The target was prephenate dehydratase from Acidobacteriota.

Target sequence: MIVAIQGILGSYSEEAANLLLKDEFSVLECDSFKSVFLALTEERADFAVIPVWNKVIGKITQNVTAINEFGFTKLNSLELPIHHVLVGTTDSTFEQLEIITSQPEAIEQCKRFFLQNPQLSIRAGKDTAMSVKQIVEQGDSRIAAIGSKRAAALYGGKILKENLSDNSENSTLFYLIRKGRQIC

Starting minibinder sequence: DDYDYNNYYIVGAMPMKDNKVAFLVLHKGEYRMVVVPATDLAKAFLKEYLSQGKPIRLSKKEFKKLIGL

Co-folded model of the target and the binder:
């Protein structure tokens, strides 16, 4: 059983997939939501896990529209609490940081943090889990990423701060979907 | 949501101590923190942002004025 997600292992989409599916599955890591939808349509994946709403940013209209237009079948849903943490290298301290990286959606979920720390430069990346993986691999103690506790543990990062989200009750609604009935 | 790649957008704003304002600005996919004196212009953008809670679109000219160029 193959489940397509946008992102890599350690993403919130992978966490949601682990909670939505009881059986063993393989993850198909996609660079974009468009690639996820194509993987379902072309039957390279049996299922996908797709975010459709977030408490801070609201409805994820592009994904809702795509699910409807492709005729994907919703099998289940999960509201996953989102707890953004600041992840540095093992030698990092918050005071040494110069650059914070993450995907645009995570940056916009953590605006208060950035406004309170205007000395920090921001580098937009493609996803939170990749941002964590990259800063740990690069080993530069002046760079940190916004991501999950799971990504920090998986890739060996140090949690420098917790509770970065603008809303302490931040959550994302994920759908488990599959290819629907054939629609010409 | 509907960001024009070439425009500047205030996507966050906060008053700071010492009569300053912090802005989170998006331009061409890049986020930048900008701290400026609380001029009449900066206060106007702060007030507008806080009143609507939505991104404020800026021209390049308006952005340059905001940062003192």
């Amino acid at each position: 059983m193959i489940v397509a997600i946008q992102g890599i292992l350690g993403s919130y989409s992978e966490e949601a997939a682990n909670l939505l599916l009881k059986d063993e599955f393989s993850v198909l890591e996609c660079d974009s939501f468009k690639s996820v939808f194509l993987a379902l349509t072309e039957e390279r994946a049996d299922f996908a896990v797709i975010p459709v709403w977030n408490k801070v940013i609201g409805k994820i209209t592009q994904n809702v529209t795509a699910i409807n237009e492709f005729g994907f079948t919703k099998l289940n849903s999960l509201e996953l609490p989102i707890h953004h943490v600041l992840v540095g290298t093992t030698d990092s301290t918050f005071e040494q940081l110069e650059i914070i990286t993450s995907q645009p959606e995570a940056i916009e979920q953590c605006k208060r943090f950035f406004l309170q720390n205007p000395q920090l430069s921001i580098r937009a990346g493609k996803d939170t889990a990749m941002s964590v993986k990259q800063i740990v691999e690069q080993g530069d103690s002046r760079i940190a990423a916004i991501g999950s506790k799971r990504a920090a543990a998986l890739y060996g990062g140090k949690i420098l701060k917790e509770n970065l989200s603008d809303n302490s009750e931040n959550s994302t609604l994920f759908y488990l979907i599959r290819k629907g009935r054939q629609i010409c | 949501d509907d960001y024009d790649y070439n425009n500047y957008y205030i996507v966050g704003a906060m008053p700071m101590k010492d009569n300053k304002v912090a802005f989170l600005v998006l331009h061409k996919g890049e986020y930048r923190m900008v701290v400026v004196p609380a001029t009449d212009l900066a206060k106007a953008f702060l007030k507008e942002y806080l009143s609507q809670g939505k991104p404020i679109r800026l021209s390049k000219k308006e952005f340059k004025k905001l940062i003192g160029l």

All structures and binding outcomes here came from prediction, and none was measured.

The first mutant had glutamate in place of Met14, on the binder's first strand, and alanine in place of Met33, on its third. Computed binding went up. Met14 had lain against the target's Arg112, Leu115 and Gln116; glutamate still touched Leu115 and paired its negative charge with Arg112. The small Ala33 kept Pro118 but gave up Phe114, Leu115 and Ile122, while the binder's Ala22 came to rest on Leu115. The salt bridge, a closer fit or both may have helped. Both changes were carried forward.

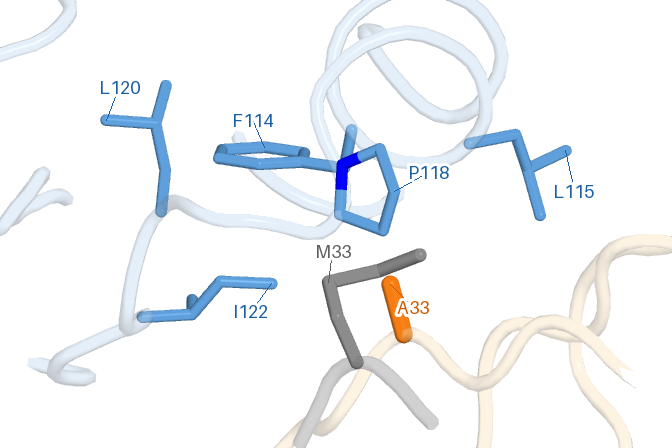
Alanine in place of Met33 near the target's Phe114, Leu115, Pro118 and Ile122, with the old side chain gray, the new one orange and target residues blue. Only one of the repeated predictions is pictured each time, with dashes for its possible hydrogen bonds; only those that persist from model to model count as bonds in the text.

The next mutant put tryptophan in place of Gly12 and phenylalanine in place of Ala22, on the first and second strands. It was far less likely to bind, by the model, than the best design so far, and no reliable complex emerged. Gly12 had grazed the target's Lys111 and Leu115, and Ala22 had packed against Leu115. Either ring may have been too bulky to fit against that helix.

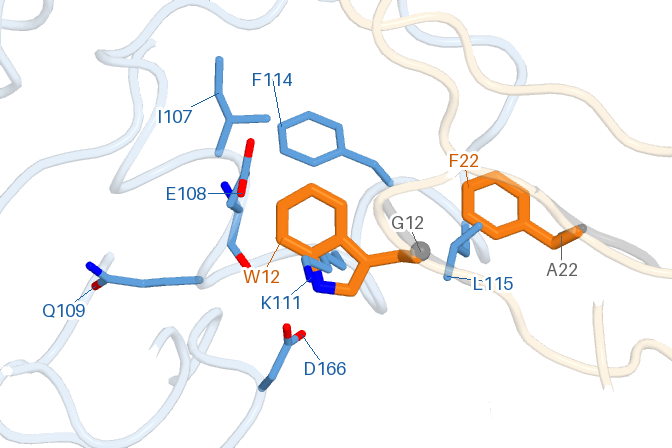
Tryptophan in place of Gly12 and phenylalanine in place of Ala22, laid onto the earlier pose near the target's Lys111, Phe114 and Leu115.

Arginine in place of Leu26, on the second strand, together with asparagine in place of Gly29, in the following loop, reduced predicted binding. Both original residues had only brushed the target. Arg26 now lay against its Pro104 and formed a salt bridge with Glu108, while the binder's Asn29 and Tyr31 made backbone hydrogen bonds with Ala124 and Ile122, respectively. These added contacts did not explain the decline, and the pair was dropped.

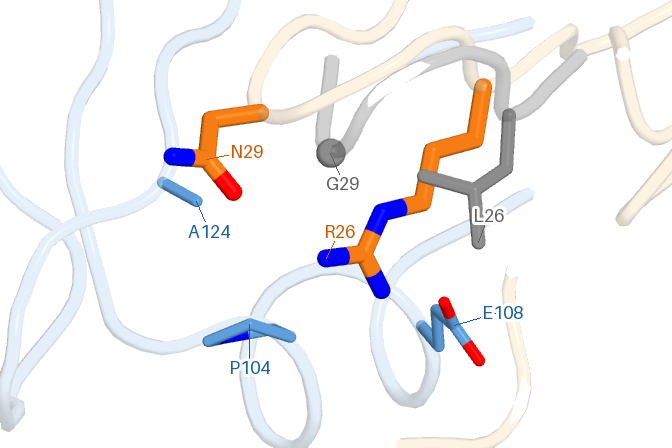
Arginine in place of Leu26 and asparagine in place of Gly29, with the target's Pro104, Glu108 and Ala124.

With isoleucine in place of Gly12 as the only change, computed binding went down sharply. The glycine's light touch on the target's Lys111 and Leu115 gave way to an uncertain placement of the whole binder. Glycine has no side chain, and the results with isoleucine and tryptophan suggested that there was little room for one here.

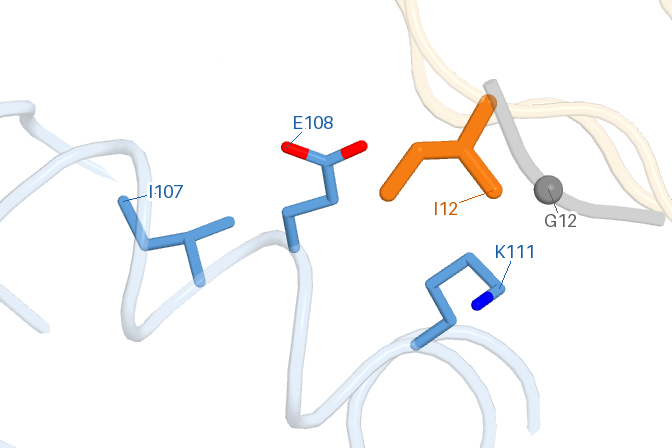
Isoleucine in place of Gly12, near the target's Ile107, Glu108 and Lys111.

Arginine in place of Lys28 left predicted binding essentially unchanged. The change preserved a positive charge in a binder loop where neither residue made lasting contact with the target. Lysine stayed.

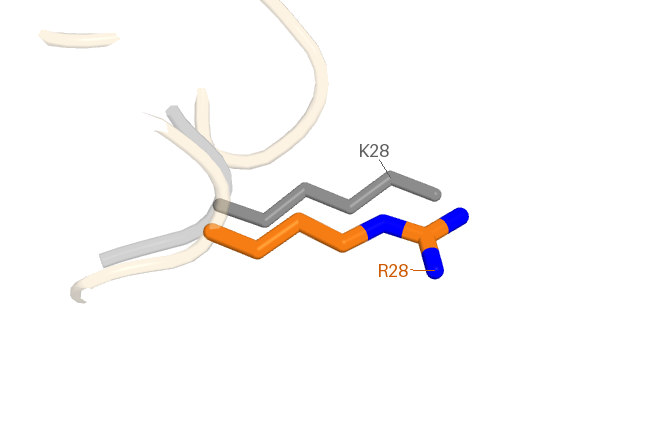
Arginine in place of Lys28, with no target residue close enough to be drawn.

A mutant with tyrosine in place of Val11, on the first strand, underperformed badly in silico. Val11 had made a backbone hydrogen bond to the target's Lys111, whereas tyrosine packed against Glu108. The large, rigid ring may have been hard to accommodate, although the contacts alone did not account for so steep a fall.

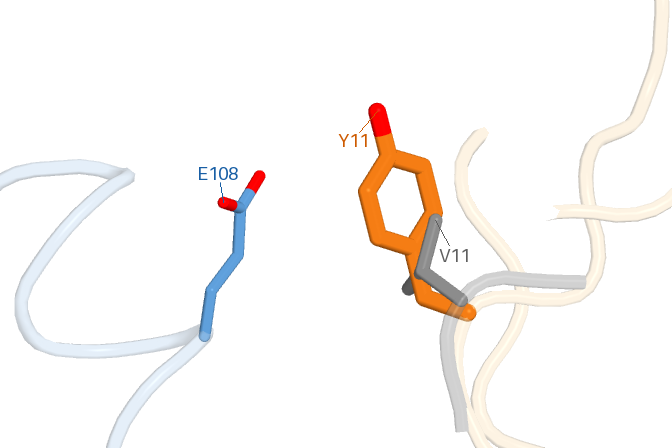
Tyrosine in place of Val11, beside the target's Glu108.

Tyrosine in place of Ala13, further along that strand, was predicted to impair binding severely. Both residues only skimmed the target's Leu115, so the contacts offered no explanation. The added bulk might have disturbed the binder's own packing.

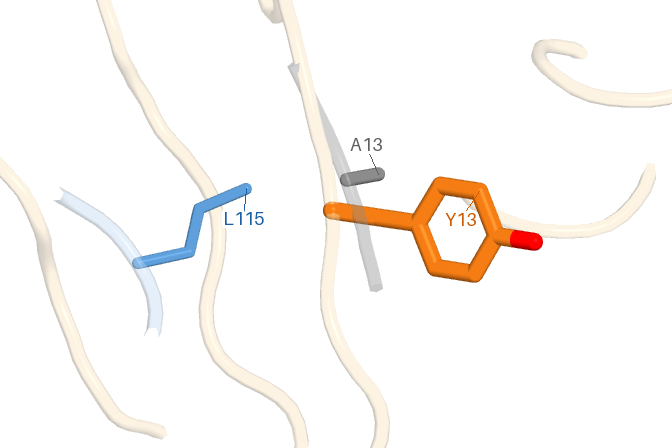
Tyrosine in place of Ala13, near the target's Leu115.

Phenylalanine in place of Leu24 and valine in place of Leu26, both on the second strand, greatly reduced predicted binding. Leu24 had rested on the target's Lys111, whose long hydrocarbon stem can serve as a nonpolar surface, and Leu26 had just reached Glu108. The mutant found no dependable pose. Both changes preserved hydrophobicity, which pointed to shape as the problem, without showing at which position.

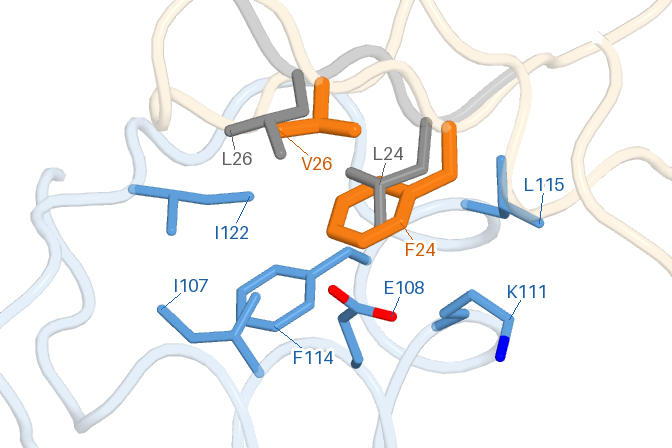
Phenylalanine in place of Leu24 and valine in place of Leu26, near the target's Ile107, Glu108, Lys111 and Leu115.

Another mutant combined phenylalanine in place of Val11 with glutamate in place of Tyr31, on the third strand. Computed binding fell steeply, and the complex could not be modelled with confidence. Tyr31 had covered the target's Pro104, Ile107, Glu108 and Ile122 and hydrogen-bonded to Glu108. Glutamate removed that ring and would have brought like charges together. However, an aromatic residue at position 11 had already fared poorly alone, so either change could have been responsible.

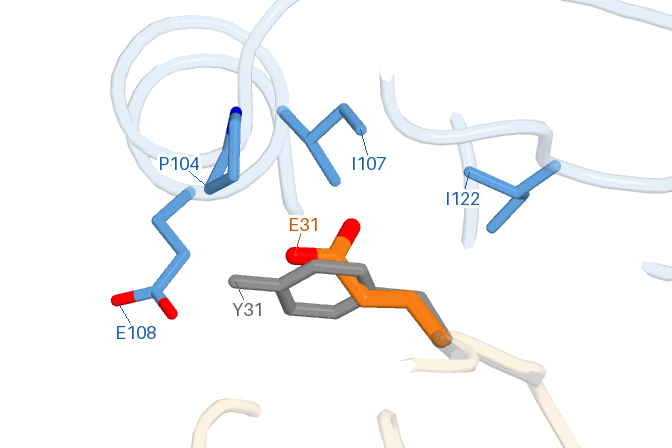
Glutamate in place of Tyr31, laid onto the earlier pose with the target's Pro104, Ile107, Glu108 and Ile122.

Isoleucine in place of Val35, on the third strand, made the design less likely to bind, by the model. Both side chains lay against the target's Pro118, but the backbone hydrogen bond from the binder's Val11 to Lys111 disappeared. The extra carbon may have nudged the sheet out of position, and valine was retained.

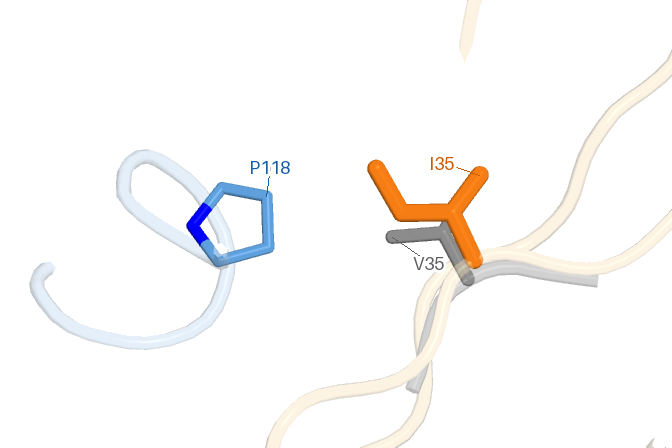
Isoleucine in place of Val35, beside the target's Pro118.

Phenylalanine in place of Leu24, this time alone, sent computed binding far down. Where leucine had packed against the target's Lys111, the mutant again had no credible docked arrangement. This change was thus enough to produce a loss like that of the earlier pair, probably because a broad, flat ring could not fit where leucine did.

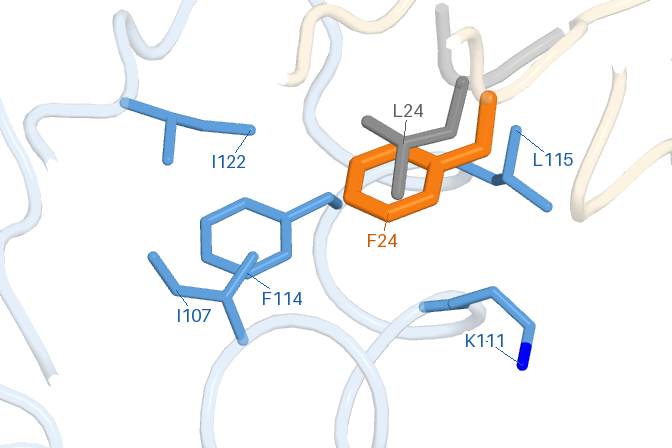
Phenylalanine in place of Leu24, near the target's Ile107, Lys111, Phe114, Leu115 and Ile122.

Asparagine in place of Asp1, at the binder's amino terminus, was predicted to improve binding. Aspartate had faintly touched the target's Thr61, and asparagine made no persistent contact, so the contacts left the gain unexplained. Removing a negative charge may have helped at a distance. This mutant became the best design so far.

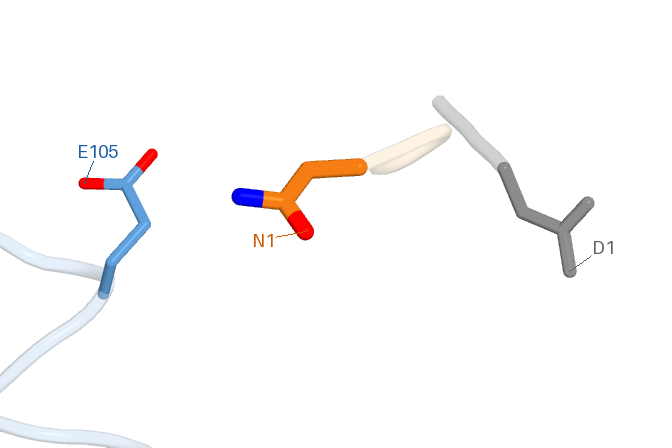
Asparagine in place of Asp1, with the old binder laid onto the new pose and the target's Glu105 drawn.

With arginine in place of Ser51, predicted binding was about the same. This position in the binder's first helix did not engage the target with either side chain, and the change was not kept.

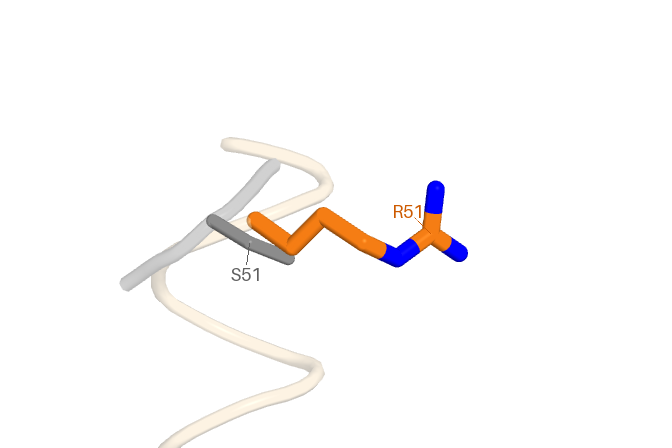
Arginine in place of Ser51, with no target residue within drawing range.

Arginine in place of Glu14, combined with tryptophan in place of Phe23 on the second strand, underperformed in silico. Glu14 had formed a salt bridge with the target's Arg112, touched Leu115 and hydrogen-bonded to Gln116. Arginine packed against Leu115 and Gln116 but lost both polar interactions, while either ring at position 23 merely grazed Leu115. Placing a positive charge near Arg112 was a plausible cause, though the tryptophan could have contributed.

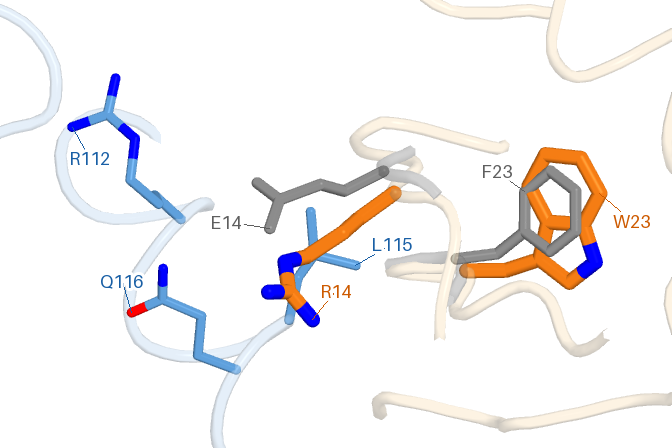
Arginine in place of Glu14 and tryptophan in place of Phe23, with the target's Arg112, Leu115 and Gln116.

A mutant with leucine in place of Val11 outperformed the best design so far in silico. Leucine packed against the target's Glu108, while hydrogen bonds to Lys111 were lost from both the backbone at position 11 and the binder's Tyr49. Those bonds were evidently dispensable here. Tyrosine had also reached Glu108, with the opposite result, so the advantage probably lay in leucine's smaller, more flexible shape. The change was carried forward.

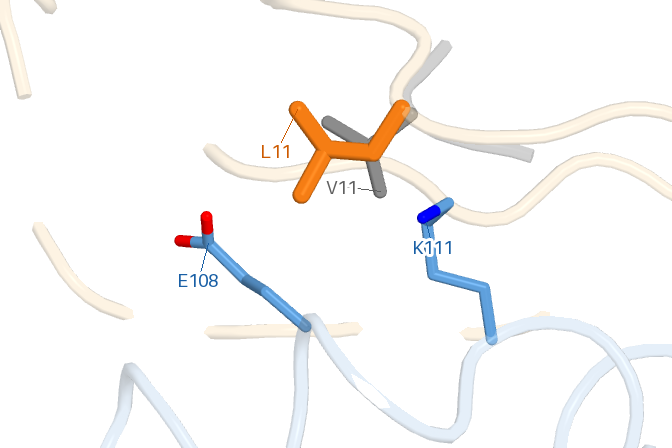
Leucine in place of Val11, with the target's Glu108 and Lys111.

Leucine in place of Asp2 made no appreciable difference to computed binding. Neither residue in this terminal loop held a contact with the target, and aspartate stayed. Removing a negative charge near the terminus was therefore not a general route to improvement.

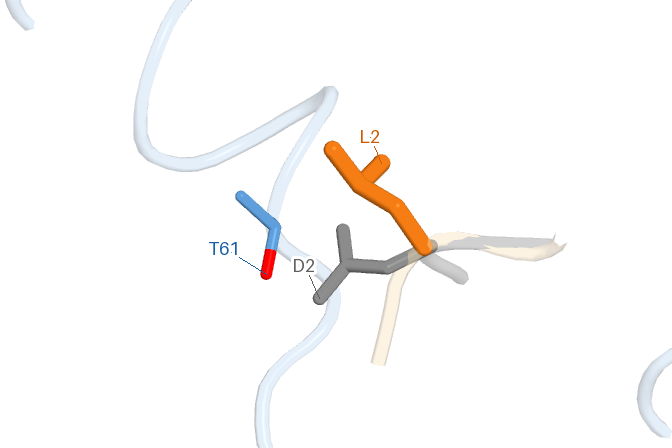
Leucine in place of Asp2, with the target's Thr61.

Asparagine in place of Glu14, with glycine in place of Ala22, was predicted to impair binding. The neutral asparagine still touched the target's Leu115 but lost the salt bridge with Arg112. Glycine, lacking alanine's methyl group, scarcely reached Leu115, and the binder's Leu24 also lost its contact with that residue. Charge pairing and nonpolar packing were lost together, so their effects could not be separated.

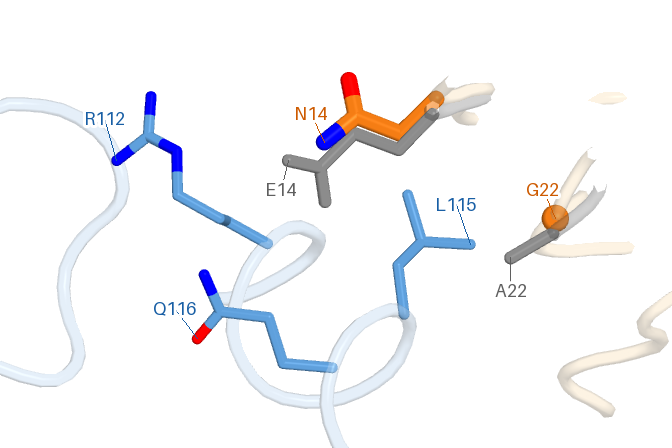
Asparagine in place of Glu14 and glycine in place of Ala22, with the target's Arg112, Leu115 and Gln116.

The best design overall carried asparagine in place of Asp1, leucine in place of Val11, glutamate in place of Met14 and alanine in place of Met33. Its predicted binding was greatly improved over the start, and its interface was modelled with confidence.

Final minibinder sequence: NDYDYNNYYILGAEPMKDNKVAFLVLHKGEYRAVVVPATDLAKAFLKEYLSQGKPIRLSKKEFKKLIGL

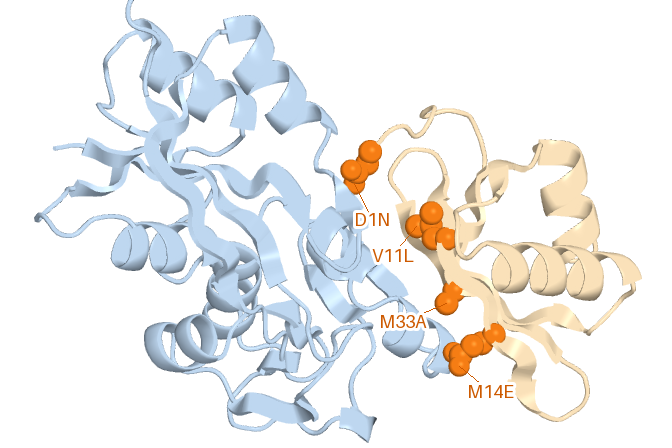
The whole final complex, with the target pale blue, the binder pale orange and the side chains that differ from the start as orange spheres.

For this target, the predictions favored a sheet of mostly modest side chains fitted against the helical surface from Pro104 to Leu115 and the neighboring Pro118 and Ile122. On the binder's first strand, they favored leucine at position 11 against Glu108 and glutamate at 14 opposite Arg112, although glutamate's contribution was never isolated. On the second, alanine at 22 and leucine at 24 covered Leu115 and Lys111. On the third, tyrosine at 31 spanned Pro104, Ile107, Glu108 and Ile122, while alanine at 33 and valine at 35 met Pro118. Asparagine was preferred to aspartate at position 1, for no clear structural reason.

The predictions chiefly disfavored added bulk: aromatic rings at binder positions 11, 13 and 24, a large side chain replacing Gly12, and even isoleucine at 35. Mutants that lost the charge pair with Arg112 or the ring of Tyr31 also fared worse, though always alongside a second change. Extra salt bridges and hydrogen bonds did not guarantee better computed binding, and a close fit appeared to matter more.